Mutations in a minibinder designed against Thauera ribonuclease VapC

The binder covered a largely helical surface of the ribonuclease VapC from Thauera, where nonpolar side chains lay among acidic residues and short loops. All structures and binding outcomes described here were computed rather than measured.

Target sequence: MVALDTNVLVRWLVVDDAGQAETVAALFDQYSREKARLFVSVTVVLEFEWVLRACYGFDKASVLAALDALLGVEEIELQHESAVEVALWHYRPGGAPDFADCMHLALVSESARGPLLSFDRRAAKLDGVRRLS

Starting binder, 85 residues: SPFYSKSEYWLRELDDVAELVSNNSDNPEFIKKVAEMAEEIKKADDKAEATKKLIKYLEENAELLPEQMLKFILAIAKIVLKKFQ

Predicted starting complex, target first:
Amino acid sequence: MVALDTNVLVRWLVVDDAGQAETVAALFDQYSREKARLFVSVTVVLEFEWVLRACYGFDKASVLAALDALLGVEEIELQHESAVEVALWHYRPGGAPDFADCMHLALVSESARGPLLSFDRRAAKLDGVRRLS
Amino acid sequence: SPFYSKSEYWLRELDDVAELVSNNSDNPEFIKKVAEMAEEIKKADDKAEATKKLIKYLEENAELLPEQMLKFILAIAKIVLKKFQ
């Protein structure tokens, strides 16, 4: 088992360097054939979303497509995968708070350590978030 | 339920492809055809072949999308194809 850094996920999907993209595709194919696991931490998931949005100008539909692709890879063992799925469920509707806020709530809920306190008005619309006034 | 098996994400990924094409092209016939092909894959007996047709169609119409967006959409479509091979 190996772990993937954020830049490997970016090369996998953004494809702005053909040589590196081919290297990542070959890695995924190898691990698929060997039925071996590629680990992705939840902090890498958060960084990946931020890089796509802030560095590559991806809109919400593009970010959602990238995260759907990540969640669909059989070779990937995603840390807190159920919480990531819950975060995406919170994030998909129009008017949702930022993905990071959805992820914070999902992890708090998974750990049964809520409510999540926030000054953010959009985040407070989610069940399990309490707004600080 | 917010939980999916990994084998179910290709349905969402096909909808994502259609939406990304719709958001990034101004050619209505191209947008419509991609959406139709995405739905055809869902119904196809040979999903791998149907997905290869979508990939070829995207490549043949590369000028109808921004270059980087085309590369991203093709990467997703190839991920979908791999699930059927």
């Amino acid at each position: 088992m190996v772990a993937l850094d954020t830049n490997v996920l970016v090369r996998w999907l953004v494809v702005d360097d053909a040589g590196q993209a081919e290297t990542v595709a070959a890695l995924f194919d190898q691990y698929s054939r060997e039925k071996a696991r590629l680990f992705v931490s939840v902090t890498v998931v958060l960084e990946f979303e931020w890089v796509l949005r802030a560095c590559y100008g991806f809109d919400k539909a593009s970010v959602l497509a990238a995260l759907d692709a990540l969640l669909g890879v059989e070779e990937i063992e995603l840390q807190h995968e159920s919480a990531v799925e819950v975060a995406l469920w919170h994030y998909r509707p129009g008017g949702a708070p930022d993905f990071a806020d959805c992820m914070h709530l999902a992890l708090v809920s998974e750990s049964a350590r809520g409510p999540l306190l926030s000054f953010d008005r959009r985040a407070a619309k989610l069940d399990g978030v309490r707004r600080l006034s | 339920s917010p939980f999916y098996s990994k084998s179910e994400y290709w349905l969402r990924e096909l909808d994502d492809v259609a939406e990304l094409v719709s958001n990034n092209s101004d050619n209505p016939e191209f947008i419509k055809k991609v959406a139709e092909m995405a739905e055809e894959i869902k119904k196809a007996d040979d999903k791998a072949e149907a997905t290869k047709k979508l990939i070829k169609y995207l490549e043949e119409n590369a000028e109808l999308l921004p270059e980087q967006m085309l590369k991203f959409i093709l990467a997703i479509a190839k991920i979908v194809l791999k699930k059927f091979q």

The binder engaged the target mainly through helices 1 and 4. Each candidate was compared with the working design, the best found up to that point, and mutations always refer to the binder.

The first candidate, K6L+D16W, was computed to be highly unfavorable. In helix 1, binder K6 had formed a salt bridge with target E81 and hydrogen bonds to the target backbone at L71 and V73, which leucine cannot do. Binder D16 had rested on target A65. No reliable pose emerged, and the mutations' effects could not be separated.

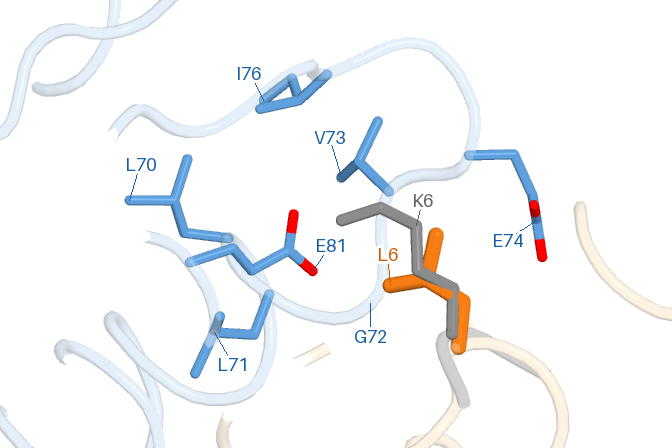
K6L, overlaid on the earlier pose near target L71, V73 and E81, with the old side chain gray, the new one orange and target residues blue. In every panel, a dashed line is a polar contact in that particular model; some don't hold up in repeat predictions, and the text doesn't count them.

F3I, in the binder's N-terminal loop, left computed binding about level. Phenylalanine had touched target E85 and V86, whereas isoleucine reached only E85, suggesting that the V86 contact mattered little.

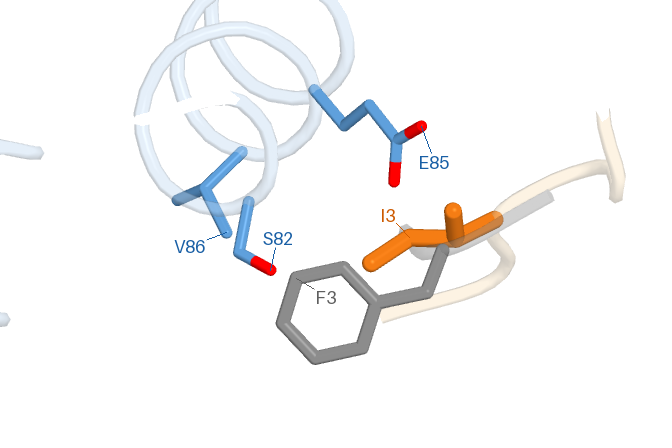
F3I beside target S82, E85 and V86.

With K6Y, the modelled interface deteriorated sharply, and the binder could not be placed with confidence. Tyrosine is bulky and uncharged, so it could not replace the salt bridge to target E81. The starting design probably depended on that lysine's polar contacts.

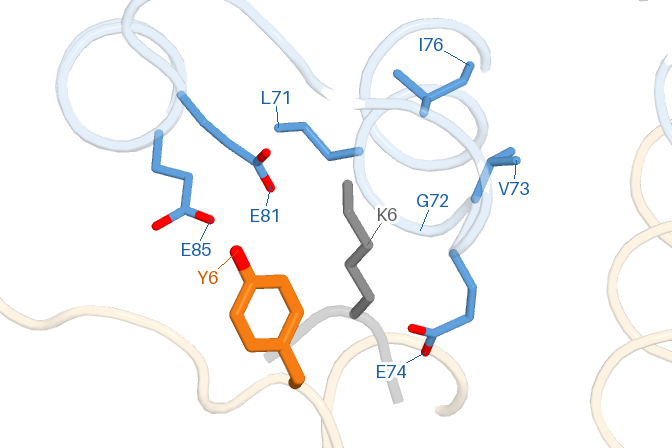
K6Y, overlaid on the earlier pose near target L71, V73 and E81.

M69H+I79R, in helix 4, was predicted to bind far more weakly. Binder M69 had only grazed target S62, and histidine found no stable partner. Arginine at 79 exchanged isoleucine's packing against target W12 for contact with A69, including a backbone hydrogen bond, while binder I76 lost target A65. A charge at this nonpolar site was a plausible cause, though it was not tested alone.

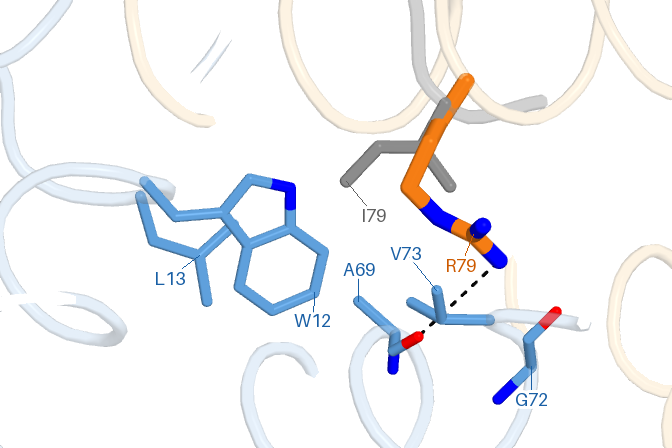
I79R near target W12, A69 and G72.

R12P+F72L underperformed badly in silico and yielded no dependable pose. Binder R12 had lain against target D68 and R92, and binder F72 against target L13, F58, S62, A65 and A66. Proline could have disrupted helix 1, leucine could have underfilled the ring's site, or both.

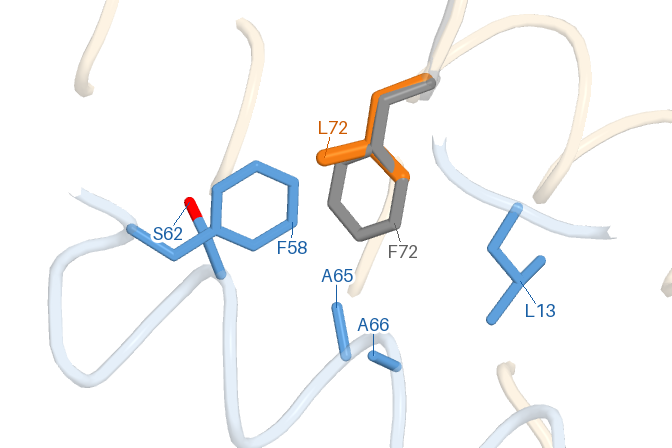
F72L, overlaid on the earlier pose among target L13, F58, S62, A65 and A66.

Y9R raised computed binding. In helix 1, tyrosine had packed against target D68, L71 and G72. Arginine kept the L71 and G72 contacts, hydrogen-bonded to the L71 backbone and formed salt bridges with target E81 and E85. Binder K6 gave up its own bond to L71, but a long cationic side chain beside these glutamates apparently more than compensated. This candidate became the working design.

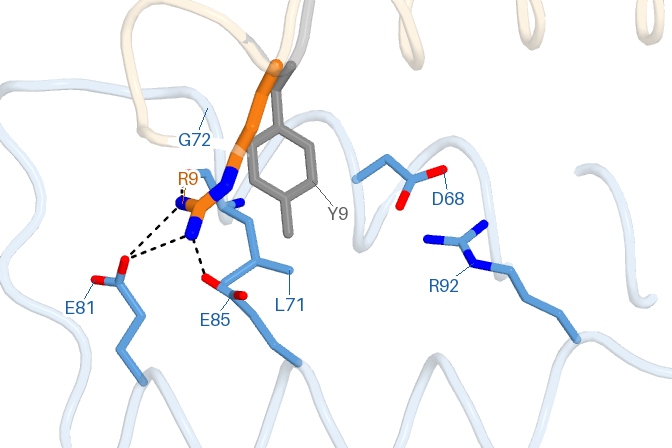
Y9R near target L71, G72, E81 and E85.

Computed binding fell steeply with D16R. Binder D16 had sat on target A65, close to the like charge of D68, so reversing its charge might have seemed helpful. Instead the binder adopted a different pose, with the arginine paired to target E110. The contacts did not explain why the original pose was abandoned.

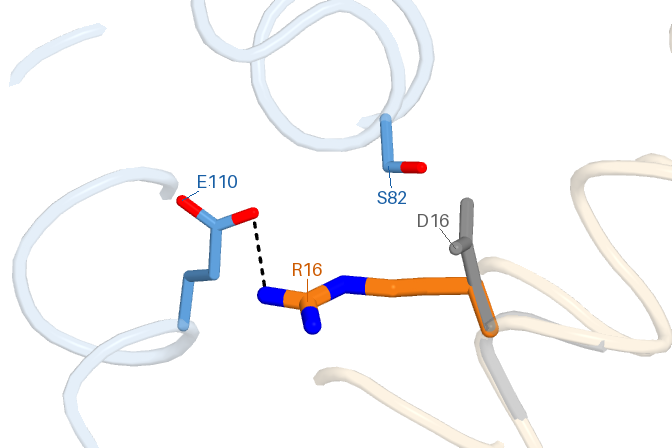
D16R near target S82 and E110, with the old binder overlaid on the new pose.

Q68Y+F72V was computed to be strongly unfavorable. In helix 4, tyrosine replaced a hydrogen bond to the backbone of target V14 with packing on F58. Valine at 72 retained target L13 and F58 but no longer reached S62, A65 or A66, and binder K82 lost its salt bridge to target D29. Together with the F72L candidate, this suggested a need for a large side chain at 72, although neither isolated that position.

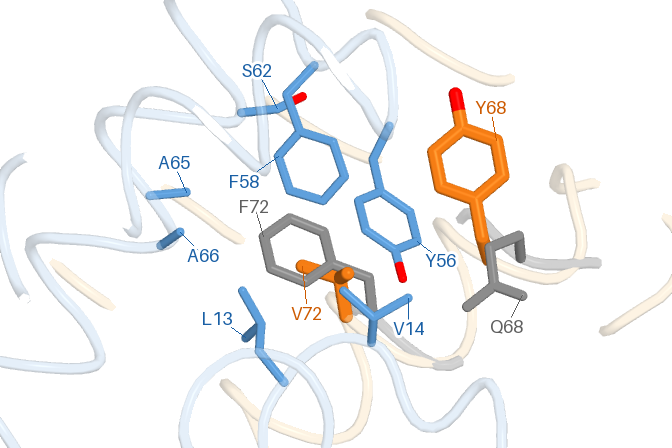
Q68Y+F72V near target L13, V14, F58 and A65.

K82R made no appreciable difference in silico. Both residues formed salt bridges from helix 4 to target D29 and E75, so either positive group appeared adequate. Lysine was retained.

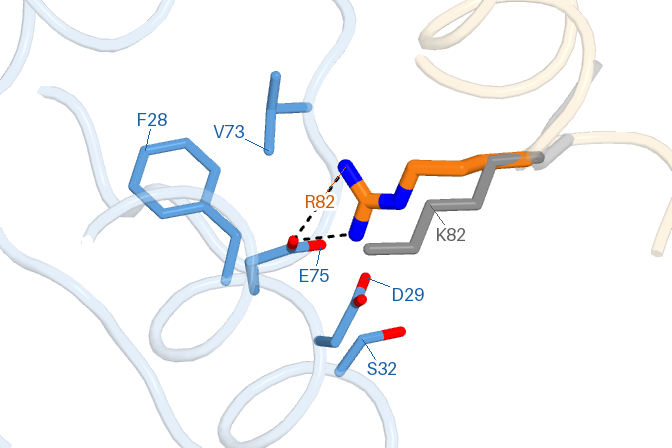
K82R beside target D29 and E75.

The modelled interface improved with E13N+Q68R. In helix 1, glutamate had packed on target A69; asparagine instead hydrogen-bonded to the backbone of target D68 and removed a negative charge near that acidic residue. Arginine at binder position 68 traded the hydrogen bond to target V14 for packing on it and a salt bridge to target D16. Binder K71 and I79 gained packing, while binder K83 lost target G72. Either mutation could have driven the gain, and both entered the working design.

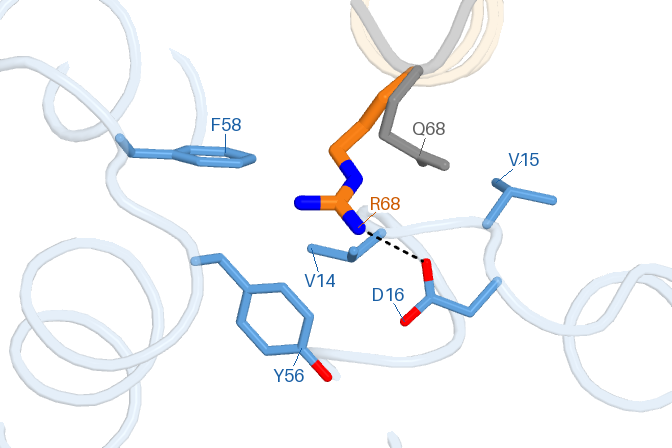
Q68R near target V14, V15 and D16.

P2A+E19V was predicted to bind about as tightly as the working design. Alanine at 2 barely reached target W89, on which proline had packed, and position 19 only brushed target A61 before and after. Both sites seemed peripheral.

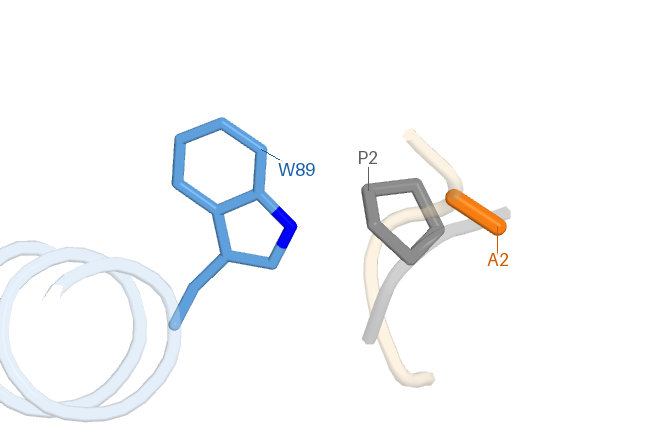
P2A beside target W89.

R68I+K71R was likewise neutral in silico. Isoleucine kept the packing on target V14 without the salt bridge to target D16. Arginine at 71, in helix 4, still touched target V15 and added a hydrogen bond to its backbone, which might have offset that loss.

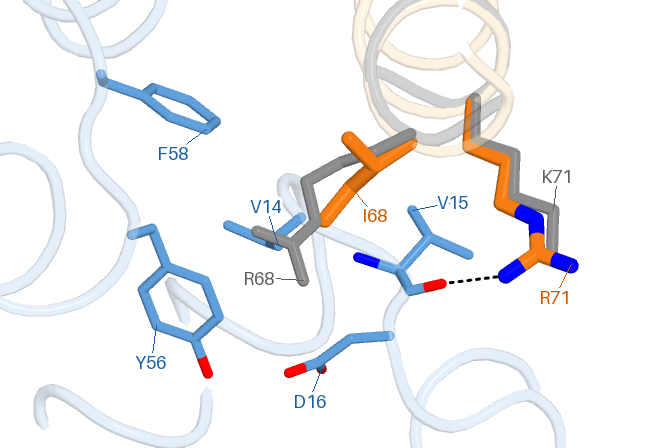
R68I+K71R near target V14, V15 and D16.

K71R alone also left computed binding essentially unchanged. It formed the same hydrogen bond to target V15 without benefit, which argued against compensation in the previous candidate and implied that the salt bridge from binder R68 was dispensable.

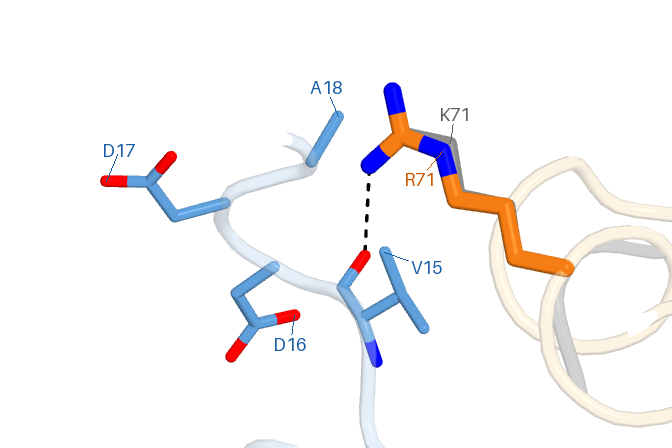
K71R near target V15 and D16.

The modelled interface held steady with L20S. Leucine in helix 1 had packed on target S62 and A65, whereas serine touched A61 and S62 and hydrogen-bonded to S62. Binder R12 gained salt bridges to target D68 and E85, binder N13 moved its hydrogen bond to target A65, and binder I79 lost target A69. These shifts may have balanced out.

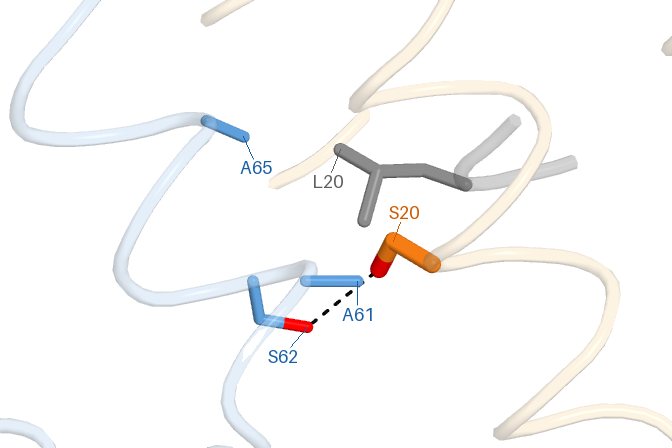
L20S beside target A61, S62 and A65.

Y4V+R68H had little effect on computed binding. Tyrosine in the binder's N-terminal loop had scarcely touched target E85, and valine hydrogen-bonded to it through its own backbone. Histidine at 68 lost both target V14 and target D16, while binder P2 and F3 picked up contacts. Again, arginine at 68 appeared replaceable.

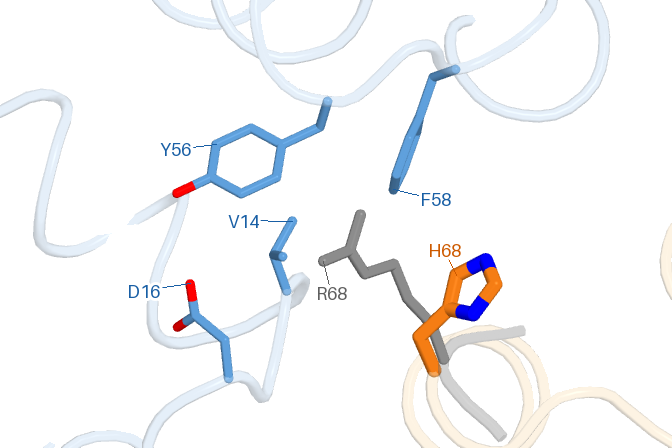
R68H near target V14, D16 and Y56.

L20E was computed to be neither favorable nor unfavorable. Glutamate preserved the packing on target S62 and A65 and hydrogen-bonded to S62, but approached the negative charge of target D59. Position 20 thus seemed tolerant of polar residues, and leucine stayed.

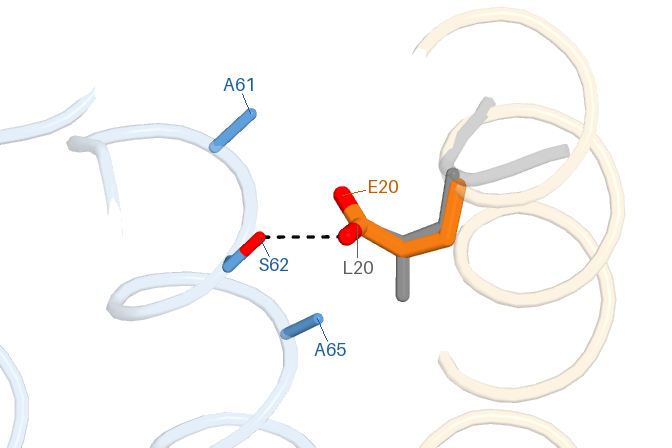
L20E beside target A61, S62 and A65.

K6A+R9K performed on a par with the working design in silico. Alanine lost the salt bridge to target E81 but also removed a positive charge near target R37. Lysine at 9 kept the L71 backbone hydrogen bond and the E81 salt bridge, though not the one to E85. The earlier K6 replacements had been made with tyrosine at 9, so a cation there may have made K6 expendable; alanine's small size may also have helped.

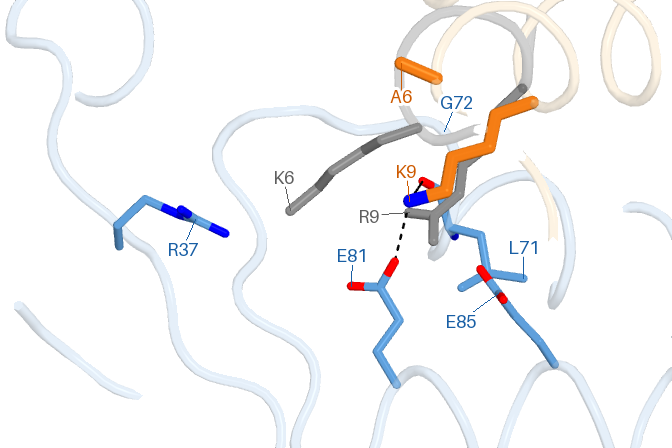
K6A+R9K near target R37, L71, E81 and E85.

K6R+L20M was predicted to bind more weakly. Arginine kept the salt bridge to target E81, remained near R37, and added hydrogen bonds to the target backbone at V73 and I76. Methionine packed much as leucine had. Binder I79, however, lost target G72 and V73, which may have outweighed the new bonds. Neither mutation could be singled out.

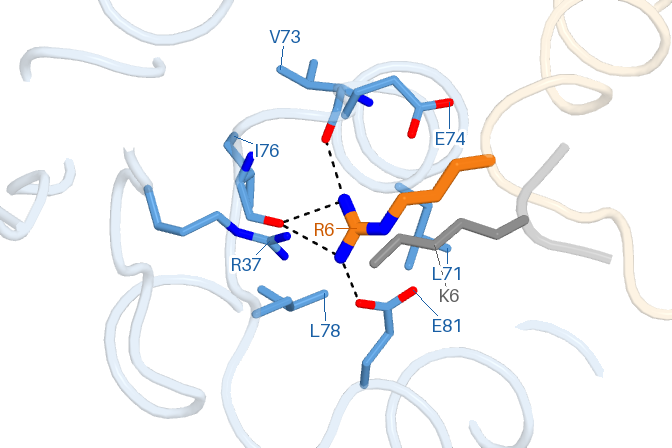
K6R near target R37, V73, I76 and E81.

The best design overall carried Y9R+E13N+Q68R. It was predicted to bind far more tightly than the starting design, with a confidently modelled interface.

Final sequence: SPFYSKSERWLRNLDDVAELVSNNSDNPEFIKKVAEMAEEIKKADDKAEATKKLIKYLEENAELLPERMLKFILAIAKIVLKKFQ

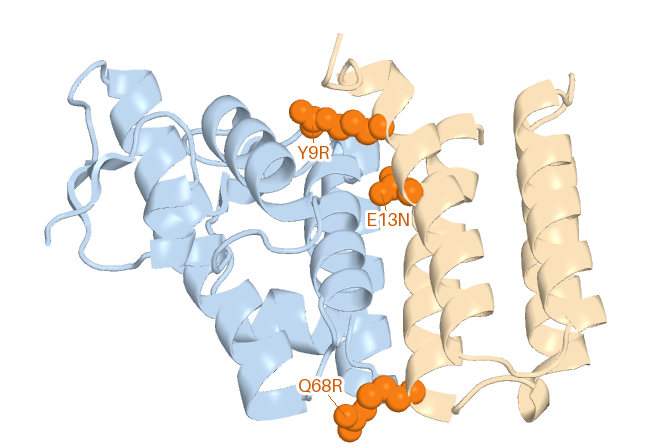
The final complex, with the target pale blue, the binder pale orange and side chains that differ from the start as orange spheres.

Against this target, the predictions favored a nonpolar center flanked by positive charges. The clearest gain came from arginine at binder position 9, reaching target E81, E85 and the L71 backbone. Lysine or arginine at 82 suited target D29 and E75. On the evidence of paired mutations, the center preferred a large aromatic residue at 72, against target L13 and F58, and a hydrophobic one at 79, against target W12. Neutral, polar asparagine at 13 was favored jointly with arginine at 68, although 68 later accepted other residues. Positions 2, 3, 4, 19, 20 and 71 also tolerated substitution.

The predictions argued against arginine at 16 and against removing the lysine at 6 without a cation at 9. Less certainly, they disfavored proline within helix 1, a smaller residue at 72, a charge at 79, and arginine at 6 combined with methionine at 20. Additional hydrogen bonds alone did not reliably raise computed binding.